Designing a nanobody against a Megaselia scalaris peptidase M14 protein

A binder at this site has to satisfy two kinds of chemistry at once. Nonpolar side chains on the target's helices lie beside acidic and basic groups and exposed backbone, and covering the first must not leave the others without suitable partners. The target is a peptidase M14 domain-containing protein from Megaselia scalaris, and the binder is a nanobody, numbered sequentially along its chain. Every structure here is a prediction, and every statement about binding is inferred from those structures without any measurement.

The target sequence is: MPMDNRMWRKTRQPHGDECVGTDPNRNSGFMFGFDGTSANPCSETFKGPYPFSEPEVAVLRDALLSLKGKIDFYLTLHSHGSYIIYPWGYAEIDAPNVDELETVAQAGYNAIFAHSGRKYKVGNSAKLMYPAAGASDDYAYAEAEARISYTMELPSGGKDGFDPPPKDIKEYVEESWVGIVAMAEKVIEIY

The starting nanobody is: EVQLVESGGGLVQAGGSLRLSCAASGSTFNQVLSRWYRQAPGKQRELVASIGITGRTKYVDSVKGRFTISRDNAENTLYLQMNSLKPEDTAVYYCWDRPSLFIREDYWGQGTQVTVSS

Here is the predicted structure of the unmutated complex.
Amino acid sequence: MPMDNRMWRKTRQPHGDECVGTDPNRNSGFMFGFDGTSANPCSETFKGPYPFSEPEVAVLRDALLSLKGKIDFYLTLHSHGSYIIYPWGYAEIDAPNVDELETVAQAGYNAIFAHSGRKYKVGNSAKLMYPAAGASDDYAYAEAEARISYTMELPSGGKDGFDPPPKDIKEYVEESWVGIVAMAEKVIEIY
Amino acid sequence: EVQLVESGGGLVQAGGSLRLSCAASGSTFNQVLSRWYRQAPGKQRELVASIGITGRTKYVDSVKGRFTISRDNAENTLYLQMNSLKPEDTAVYYCWDRPSLFIREDYWGQGTQVTVSS
């Protein structure tokens, strides 16, 4: 796979070979190196040489830990595929508050659907997609004690899914905001 | 430090009106999600009205059409306009504010008494 196409999603940190970068969404310390990660520096899912080896991931860790116990709602935004997915991502295991995670995610989905008609897939990350350890939403949930934690994959656009026309970007942003507000308000209602 | 101070309560005849105000102070305070609650004697505190970041409002059924929540973000003030008051509206009214959708921090006022006589 060409490393320099528009599909590039790794960091740019060299690790002492001809392959460059770490997948930041595999570099966090909770269950680091487990399923869905690669030890091969040339892989698109390279976990990095150790947890938080990437400066941008370490900064996120520090911010999350500084808020430990105070986080009601964590959300990391990615593209693409129209998903609202929740822990655990490292394995097909339900989180302790899976019912609340599902309820809050459905509130977001319902608001998005009412706004634009867009359909999102909602569910446990590993069961709905695939196991992927070292992601920030698992870390926020497990180590920073976020009550509600999600990855949200925004809609696909363009030929490869990562290149939507400019007019669609406005729609995606507006509908996403509607969903995010609904989710956050539902969290406050429940807790 | 965020502080909330209610005003505008008092004694009013049934059918009358009152306007409650809640002034917020604090160097970083922004009204994102705000609510009025009330607690009648011997009852649990109940939600009366809320206003969200987009300005969308919600009301408990017993006050719909009679009460209006509004917010002046420039003045850091929350309002509850209460019309067509009934003896059943007698309660201590509390303002509540949550400055963040994501971080668990919320603030309560001390309450203002509303008494509606028949």

In the starting model, Leu33 of the binder's CDR1 loop rests on the target's Ile188. From CDR2, Ile53 meets Trp177 and Val181, and Arg56 forms a salt bridge with Glu185. All of these target residues are helical. CDR3 reaches from that helix to a loop and strand running from the target's Gly69 to Phe73. Each trial mutates the baseline, meaning the best design so far, and is judged against it.

Were the binder to take on Ile53Val, the predicted result would be no real change in binding. Valine is one carbon shorter than isoleucine, and at this CDR2 position it keeps the contact with the target's Val181 but no longer reaches Trp177. That extra reach apparently contributes little. The baseline keeps Ile53.

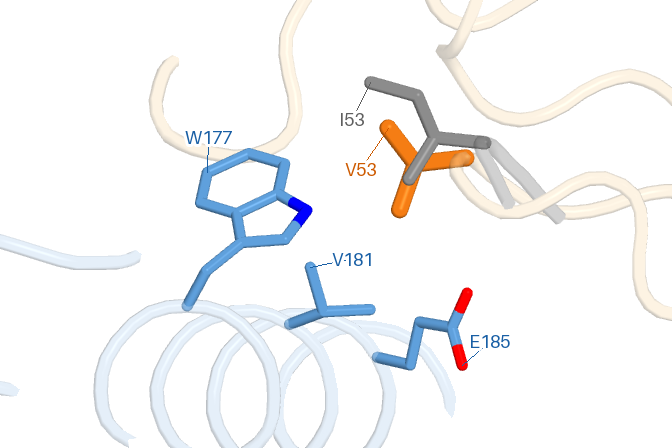
Ile53Val beside Trp177, Val181 and Glu185, with the old side chain in gray, the new one in orange and the target's residues in blue. Each close-up shows one of several predicted models, with close polar atoms joined by dashes; the discussion ignores those that don't recur across predictions.

Leu33Asp leaves the nanobody a far weaker binder in the prediction. Leucine offers a nonpolar surface to the target's Ile188, whereas the aspartate variant cannot be placed on the target with confidence. A likely reason is that a carboxylate gives up water to sit against a hydrocarbon and gets nothing in return. Leu33 stays.

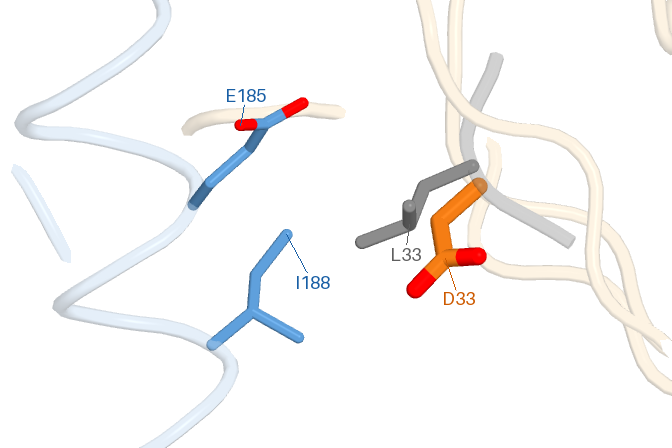
Leu33Asp with the target's Glu185 and Ile188.

With Leu101Met, binding is expected to increase relative to the baseline. Leucine at this CDR3 position lies against the target's Ala184. Methionine keeps that contact and extends to Trp177 and Val181, on earlier turns of the same helix. Its longer, unbranched side chain probably follows this nonpolar surface more closely. The baseline now includes Met101.

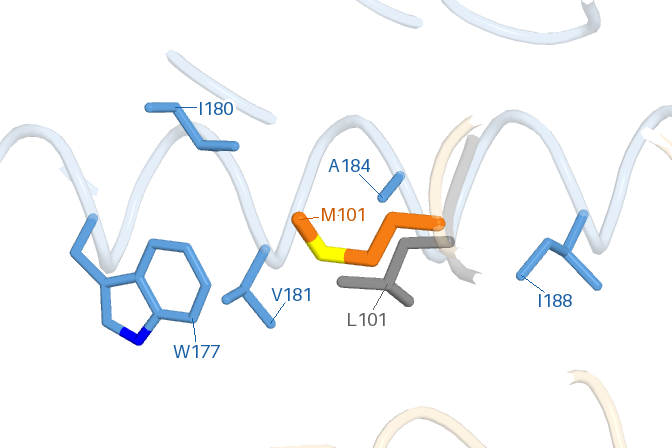
Leu101Met with the target's Trp177, Ile180, Val181, Ala184 and Ile188.

Swap in Phe102Leu and the nanobody ends up a much weaker predicted binder. Phe102, in CDR3, lies against the target's Phe73 while its backbone hydrogen-bonds to the backbone of Asp72 and Phe73. The leucine variant has no dependable binding geometry. Leucine could make the same backbone bonds in principle, so the broad aromatic ring may be what holds this segment in position to form them. Phe102 is kept.

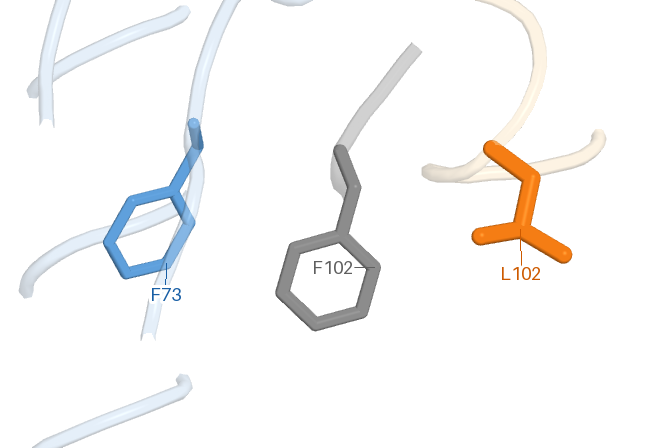
Phe102Leu, laid onto the earlier design's pose, with the target's Phe73.

The predicted change in binding for Ile103Asp is a large decrease. The binder's Ile103 makes a hydrophobic contact with the target's Leu67, and with aspartate the model finds no convincing complex. The mutation removes a nonpolar partner for Leu67 and puts a charge in its place, and either could be costly. The baseline is unchanged.

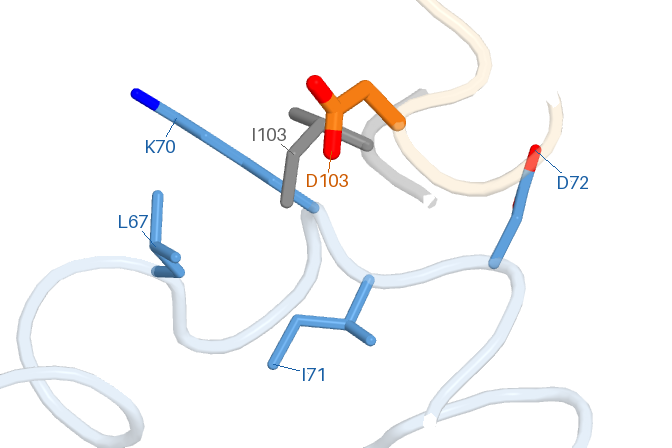
Ile103Asp, laid onto the earlier design's pose, with the target's Leu67, Lys70, Ile71 and Asp72.

For Arg98Lys/Arg104Trp, the prediction is a severe impairment of binding. Both CDR3 arginines form salt bridges with the target's Asp72. Arg98 also leans on Ile188, while Arg104 lies along Asp72 and Arg147 and makes a backbone hydrogen bond with Lys70. The double variant has no reliable placement. Lysine keeps the charge but lacks arginine's flat, multiply hydrogen-bonding tip, and tryptophan is bulky and neutral. This trial cannot divide the blame between them, and neither is kept.

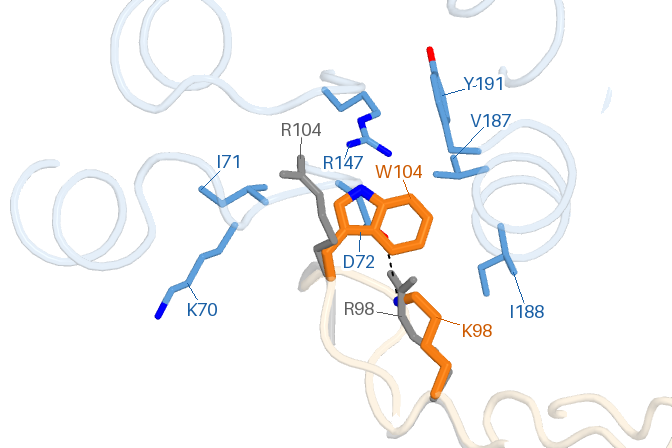
Arg98Lys/Arg104Trp with target residues including Lys70, Asp72, Arg147 and Ile188.

Were the binder to adopt Arg104Thr, the result would be a predicted loss of binding. Threonine preserves the backbone bond with the target's Lys70 and touches both Lys70 and Asp72. However, the salt bridge to Asp72 becomes an ordinary hydrogen bond, and the contact with Arg147 disappears. Removing a positive charge from beside Arg147 might seem helpful, but the ion pair and the longer side chain appear to be worth more. Arg104 remains.

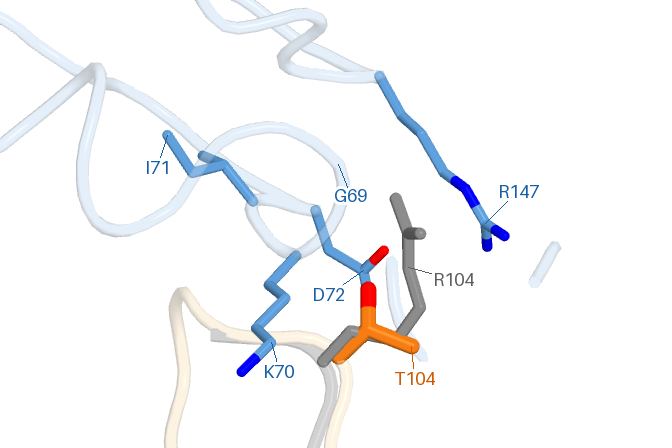
Arg104Thr with the target's Gly69, Lys70, Ile71, Asp72 and Arg147.

Ile103Gln leaves the nanobody a far weaker binder, according to the model. Isoleucine's contact with the target's Leu67 gives way to a complex too uncertain to interpret. Glutamine is neutral, so charge alone is unlikely to explain the earlier aspartate result. Together the two variants suggest that this position needs a nonpolar side chain, and Ile103 is retained.

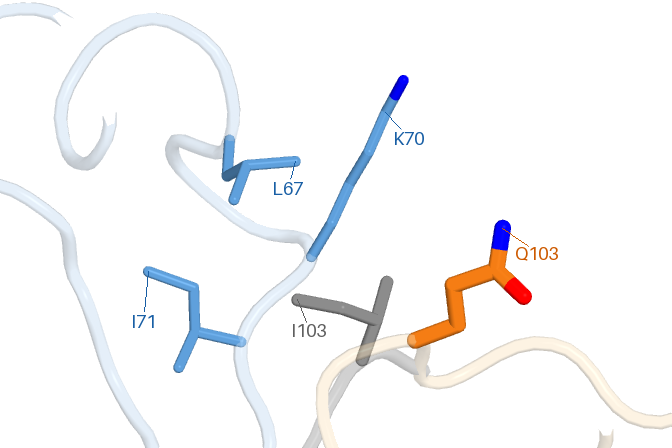
Ile103Gln, laid onto the earlier design's pose, with the target's Leu67, Lys70 and Ile71.

Once Arg104Glu is introduced, binding is expected to fall far below the baseline. Glutamate might in principle pair with the target's Arg147, but it also puts a negative charge where arginine pairs with Asp72, and no trustworthy complex emerges. With neutral threonine costing less than glutamate, Asp72 seems to set the charge preference here. The mutation is dropped.

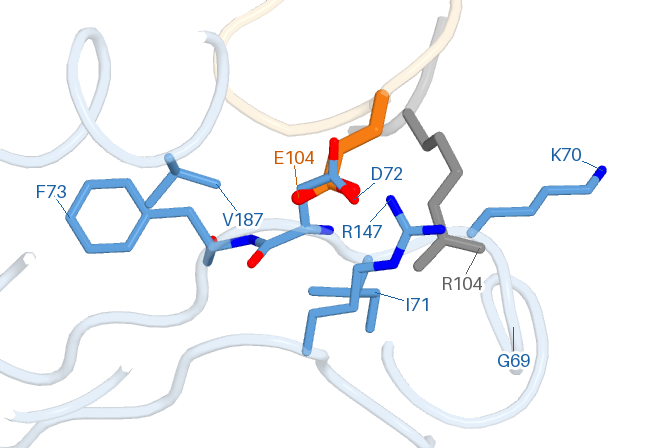
Arg104Glu with target residues including Lys70, Asp72, Phe73 and Arg147.

Swap in Arg98Asn and predicted binding ends up much weaker. Arginine at this position spans two parts of the target, pairing with Asp72 in the loop and touching Ile188 on the helix. The asparagine variant does not settle into a clear position. Being short and uncharged, asparagine probably cannot replace the link to Asp72. Arg98 stays.

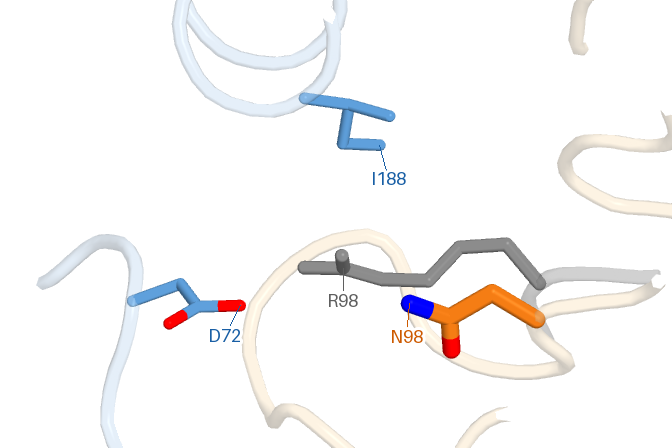
Arg98Asn with the target's Asp72 and Ile188.

The predicted change in binding for Leu33Ala/Gly52Phe is an increase. In CDR1, the small alanine only grazes the target's Ile188, which leucine had covered. In CDR2, glycine had scarcely reached Glu185, but phenylalanine lies against both Glu185 and Glu189, whose side chains offer nonpolar methylene groups below their charged tips. The binder's Val32 also gains contact with Ile188, and its Thr54 now hydrogen-bonds to Glu185 through both backbone and side chain.

Shrinking one residue may make room for enlarging the other, although neither is tested alone. The result also suggests that the trouble with Asp33 lies more in its charge than in its size. Both mutations enter the baseline.

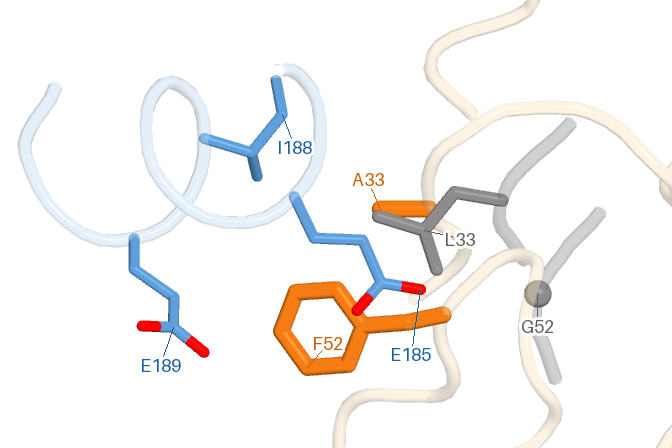
Leu33Ala/Gly52Phe with the target's Glu185, Ile188 and Glu189.

For Thr54Ser, the prediction is a probable wash. Serine keeps the hydroxyl group, and this CDR2 residue still hydrogen-bonds to the target's Glu185 through backbone and side chain. It loses threonine's methyl group and its close packing against that glutamate, which seem to matter little. The baseline keeps Thr54.

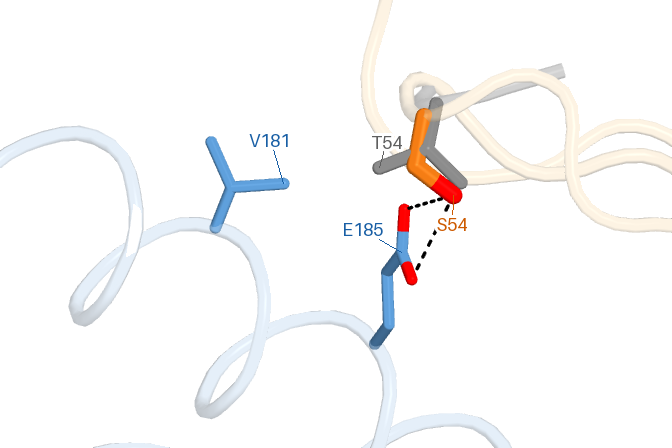
Thr54Ser with the target's Val181 and Glu185.

Were the binder to take on Arg98Tyr, the modelled result would be weaker binding. Tyrosine is long enough to maintain contact with the target's Ile188 and to hydrogen-bond with Asp72, but it cannot form arginine's salt bridge. The loss is milder than with asparagine, although against a different baseline. This suggests that reach preserves part of the interaction and positive charge adds to it. Arg98 is kept.

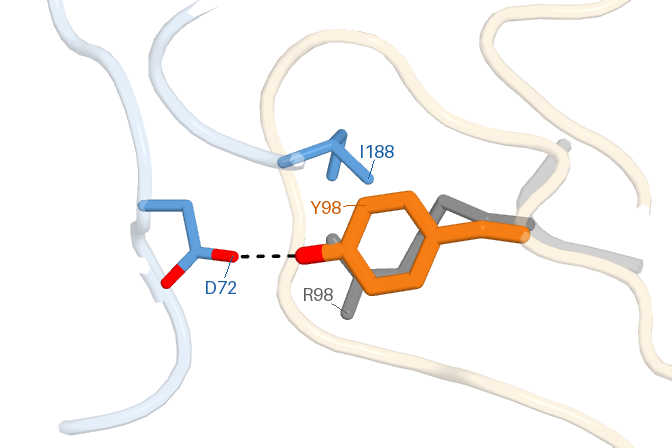
Arg98Tyr with the target's Asp72 and Ile188.

Ile53Met/Lys58Leu leaves the nanobody a stronger predicted binder. Both positions are in CDR2. In the current baseline Ile53 sits against the target's Glu185, and methionine contacts the nonpolar Val181 instead. Lys58 hardly meets Glu189 despite their opposite charges, whereas leucine rests against it. The binder's Phe52 also picks up a contact with Ile188. Closer packing along the helix is a plausible explanation, but neither mutation can be credited separately. Both are carried forward.

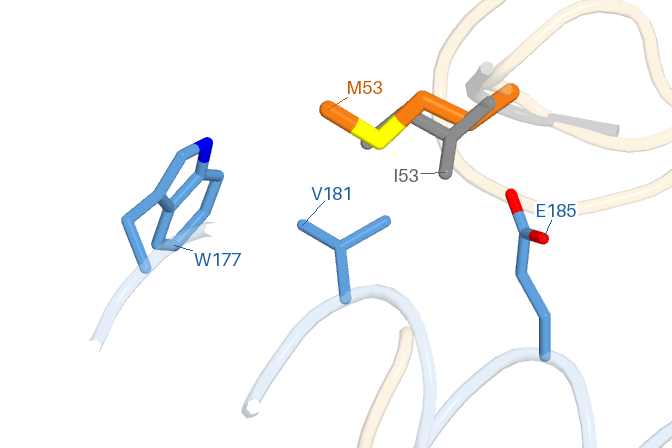
Ile53Met with the target's Trp177, Val181 and Glu185.

With Arg98Glu/Arg104Glu, binding is expected to drop sharply relative to the baseline. Here Arg98 pairs with the target's Asp72 and touches Ile188, while Arg104 lies along Lys70, Asp72 and Arg147 and keeps its backbone bond to Lys70. The variant yields no credible complex, plausibly because both new carboxylates are repelled by Asp72. Arg104Glu was already very damaging alone, so the share due to Arg98Glu is unknown. Both arginines stay.

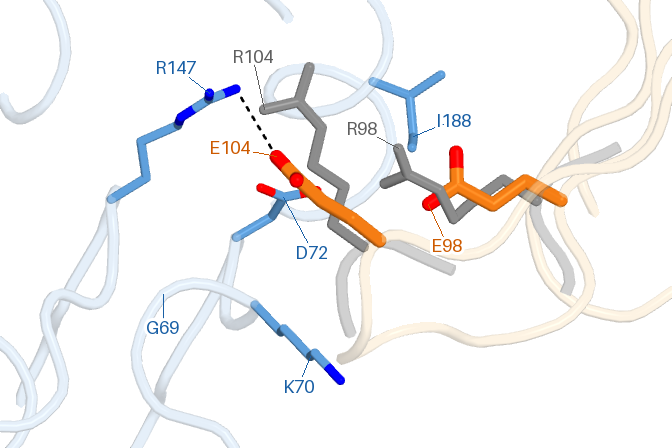
Arg98Glu/Arg104Glu with the target's Gly69, Lys70, Asp72, Arg147 and Ile188.

Swap in Ile103Pro/Arg104Leu and the nanobody is predicted to bind far more weakly. Before the change, Ile103 contacts the target's Leu67 and Lys70, and Arg104 runs alongside Lys70, Asp72 and Arg147. Afterwards the binder's position is uncertain. Proline restricts the backbone between residues that hydrogen-bond to the target's main chain, and leucine removes the positive charge near Asp72. Either could be responsible, and the pair is set aside.

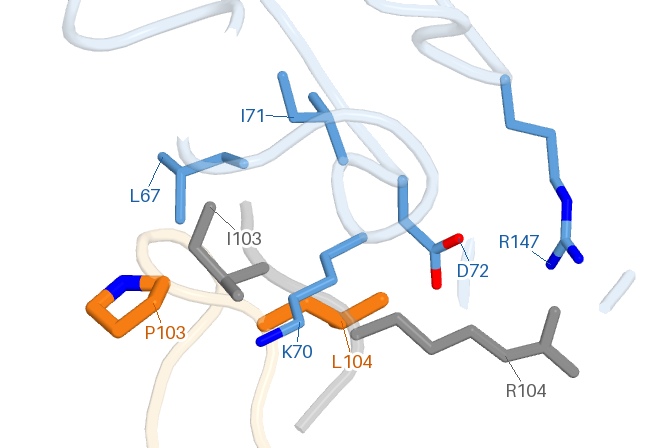
Ile103Pro/Arg104Leu, laid onto the earlier design's pose, with the target's Leu67, Lys70, Ile71, Asp72 and Arg147.

The predicted change in binding for Phe29Ile is an increase. Neither the aromatic nor the aliphatic side chain at this CDR1 position makes a lasting contact with the target, and elsewhere the binder's Arg98 loses its contact with Ile188. The contacts do not explain the gain, though an indirect effect on loop shape is possible. Ile29 joins the baseline.

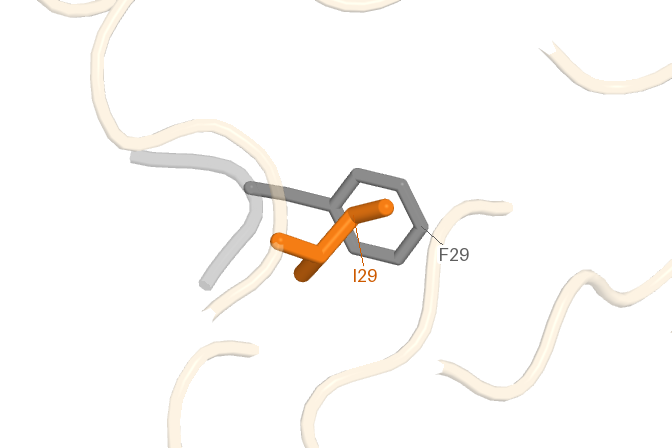
Phe29Ile, with no target residue close enough to be drawn.

The best design overall carries Phe29Ile/Leu33Ala/Gly52Phe/Ile53Met/Lys58Leu/Leu101Met. It is predicted to bind far better than the starting nanobody, and its interface is modelled with confidence.

Its sequence is: EVQLVESGGGLVQAGGSLRLSCAASGSTINQVASRWYRQAPGKQRELVASIFMTGRTLYVDSVKGRFTISRDNAENTLYLQMNSLKPEDTAVYYCWDRPSMFIREDYWGQGTQVTVSS

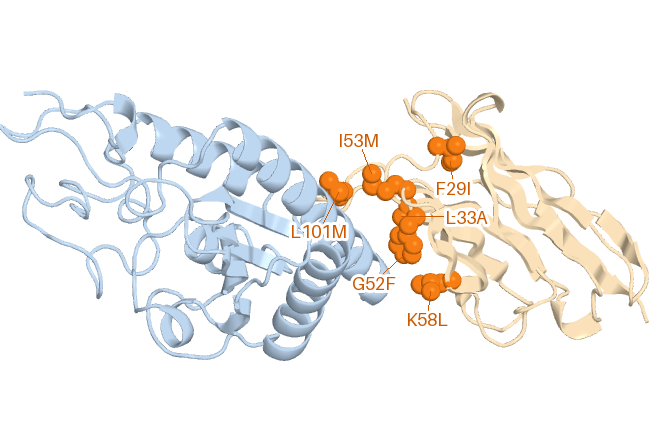
The whole final complex, with the target in pale blue, the binder in pale orange and the side chains that differ from the start as orange spheres.

For this target, the predictions favor a CDR3 that fits closely along the loop and strand. They favor aromatic Phe102 against the target's Phe73, nonpolar Ile103 against Leu67 and Ile71, and arginines at binder positions 98 and 104 to pair with Asp72. Backbone hydrogen bonds from positions 102 and 104 run along the same edge. Every replacement tried at these positions, alone or in a pair, lowers predicted binding.

Along the target's helix, the predictions favor broad nonpolar coverage, with flexible Met101 over Trp177, Val181 and Ala184. They also favor the binder's small Ala33 together with large Phe52 near Ile188, and Met53 together with Leu58, on Val181 and Glu189 respectively. Polar partners complete this face in the final model: threonine at position 54, where serine did about as well, bonds to Glu185, Arg56 pairs with Glu185 and Glu189, and Arg35 bonds to the backbone of Ile188. The changes to avoid, on these predictions, are an acid at binder position 33, polar side chains at 103, loss of the ring at 102, and removal or reversal of the positive charges facing the target's Asp72.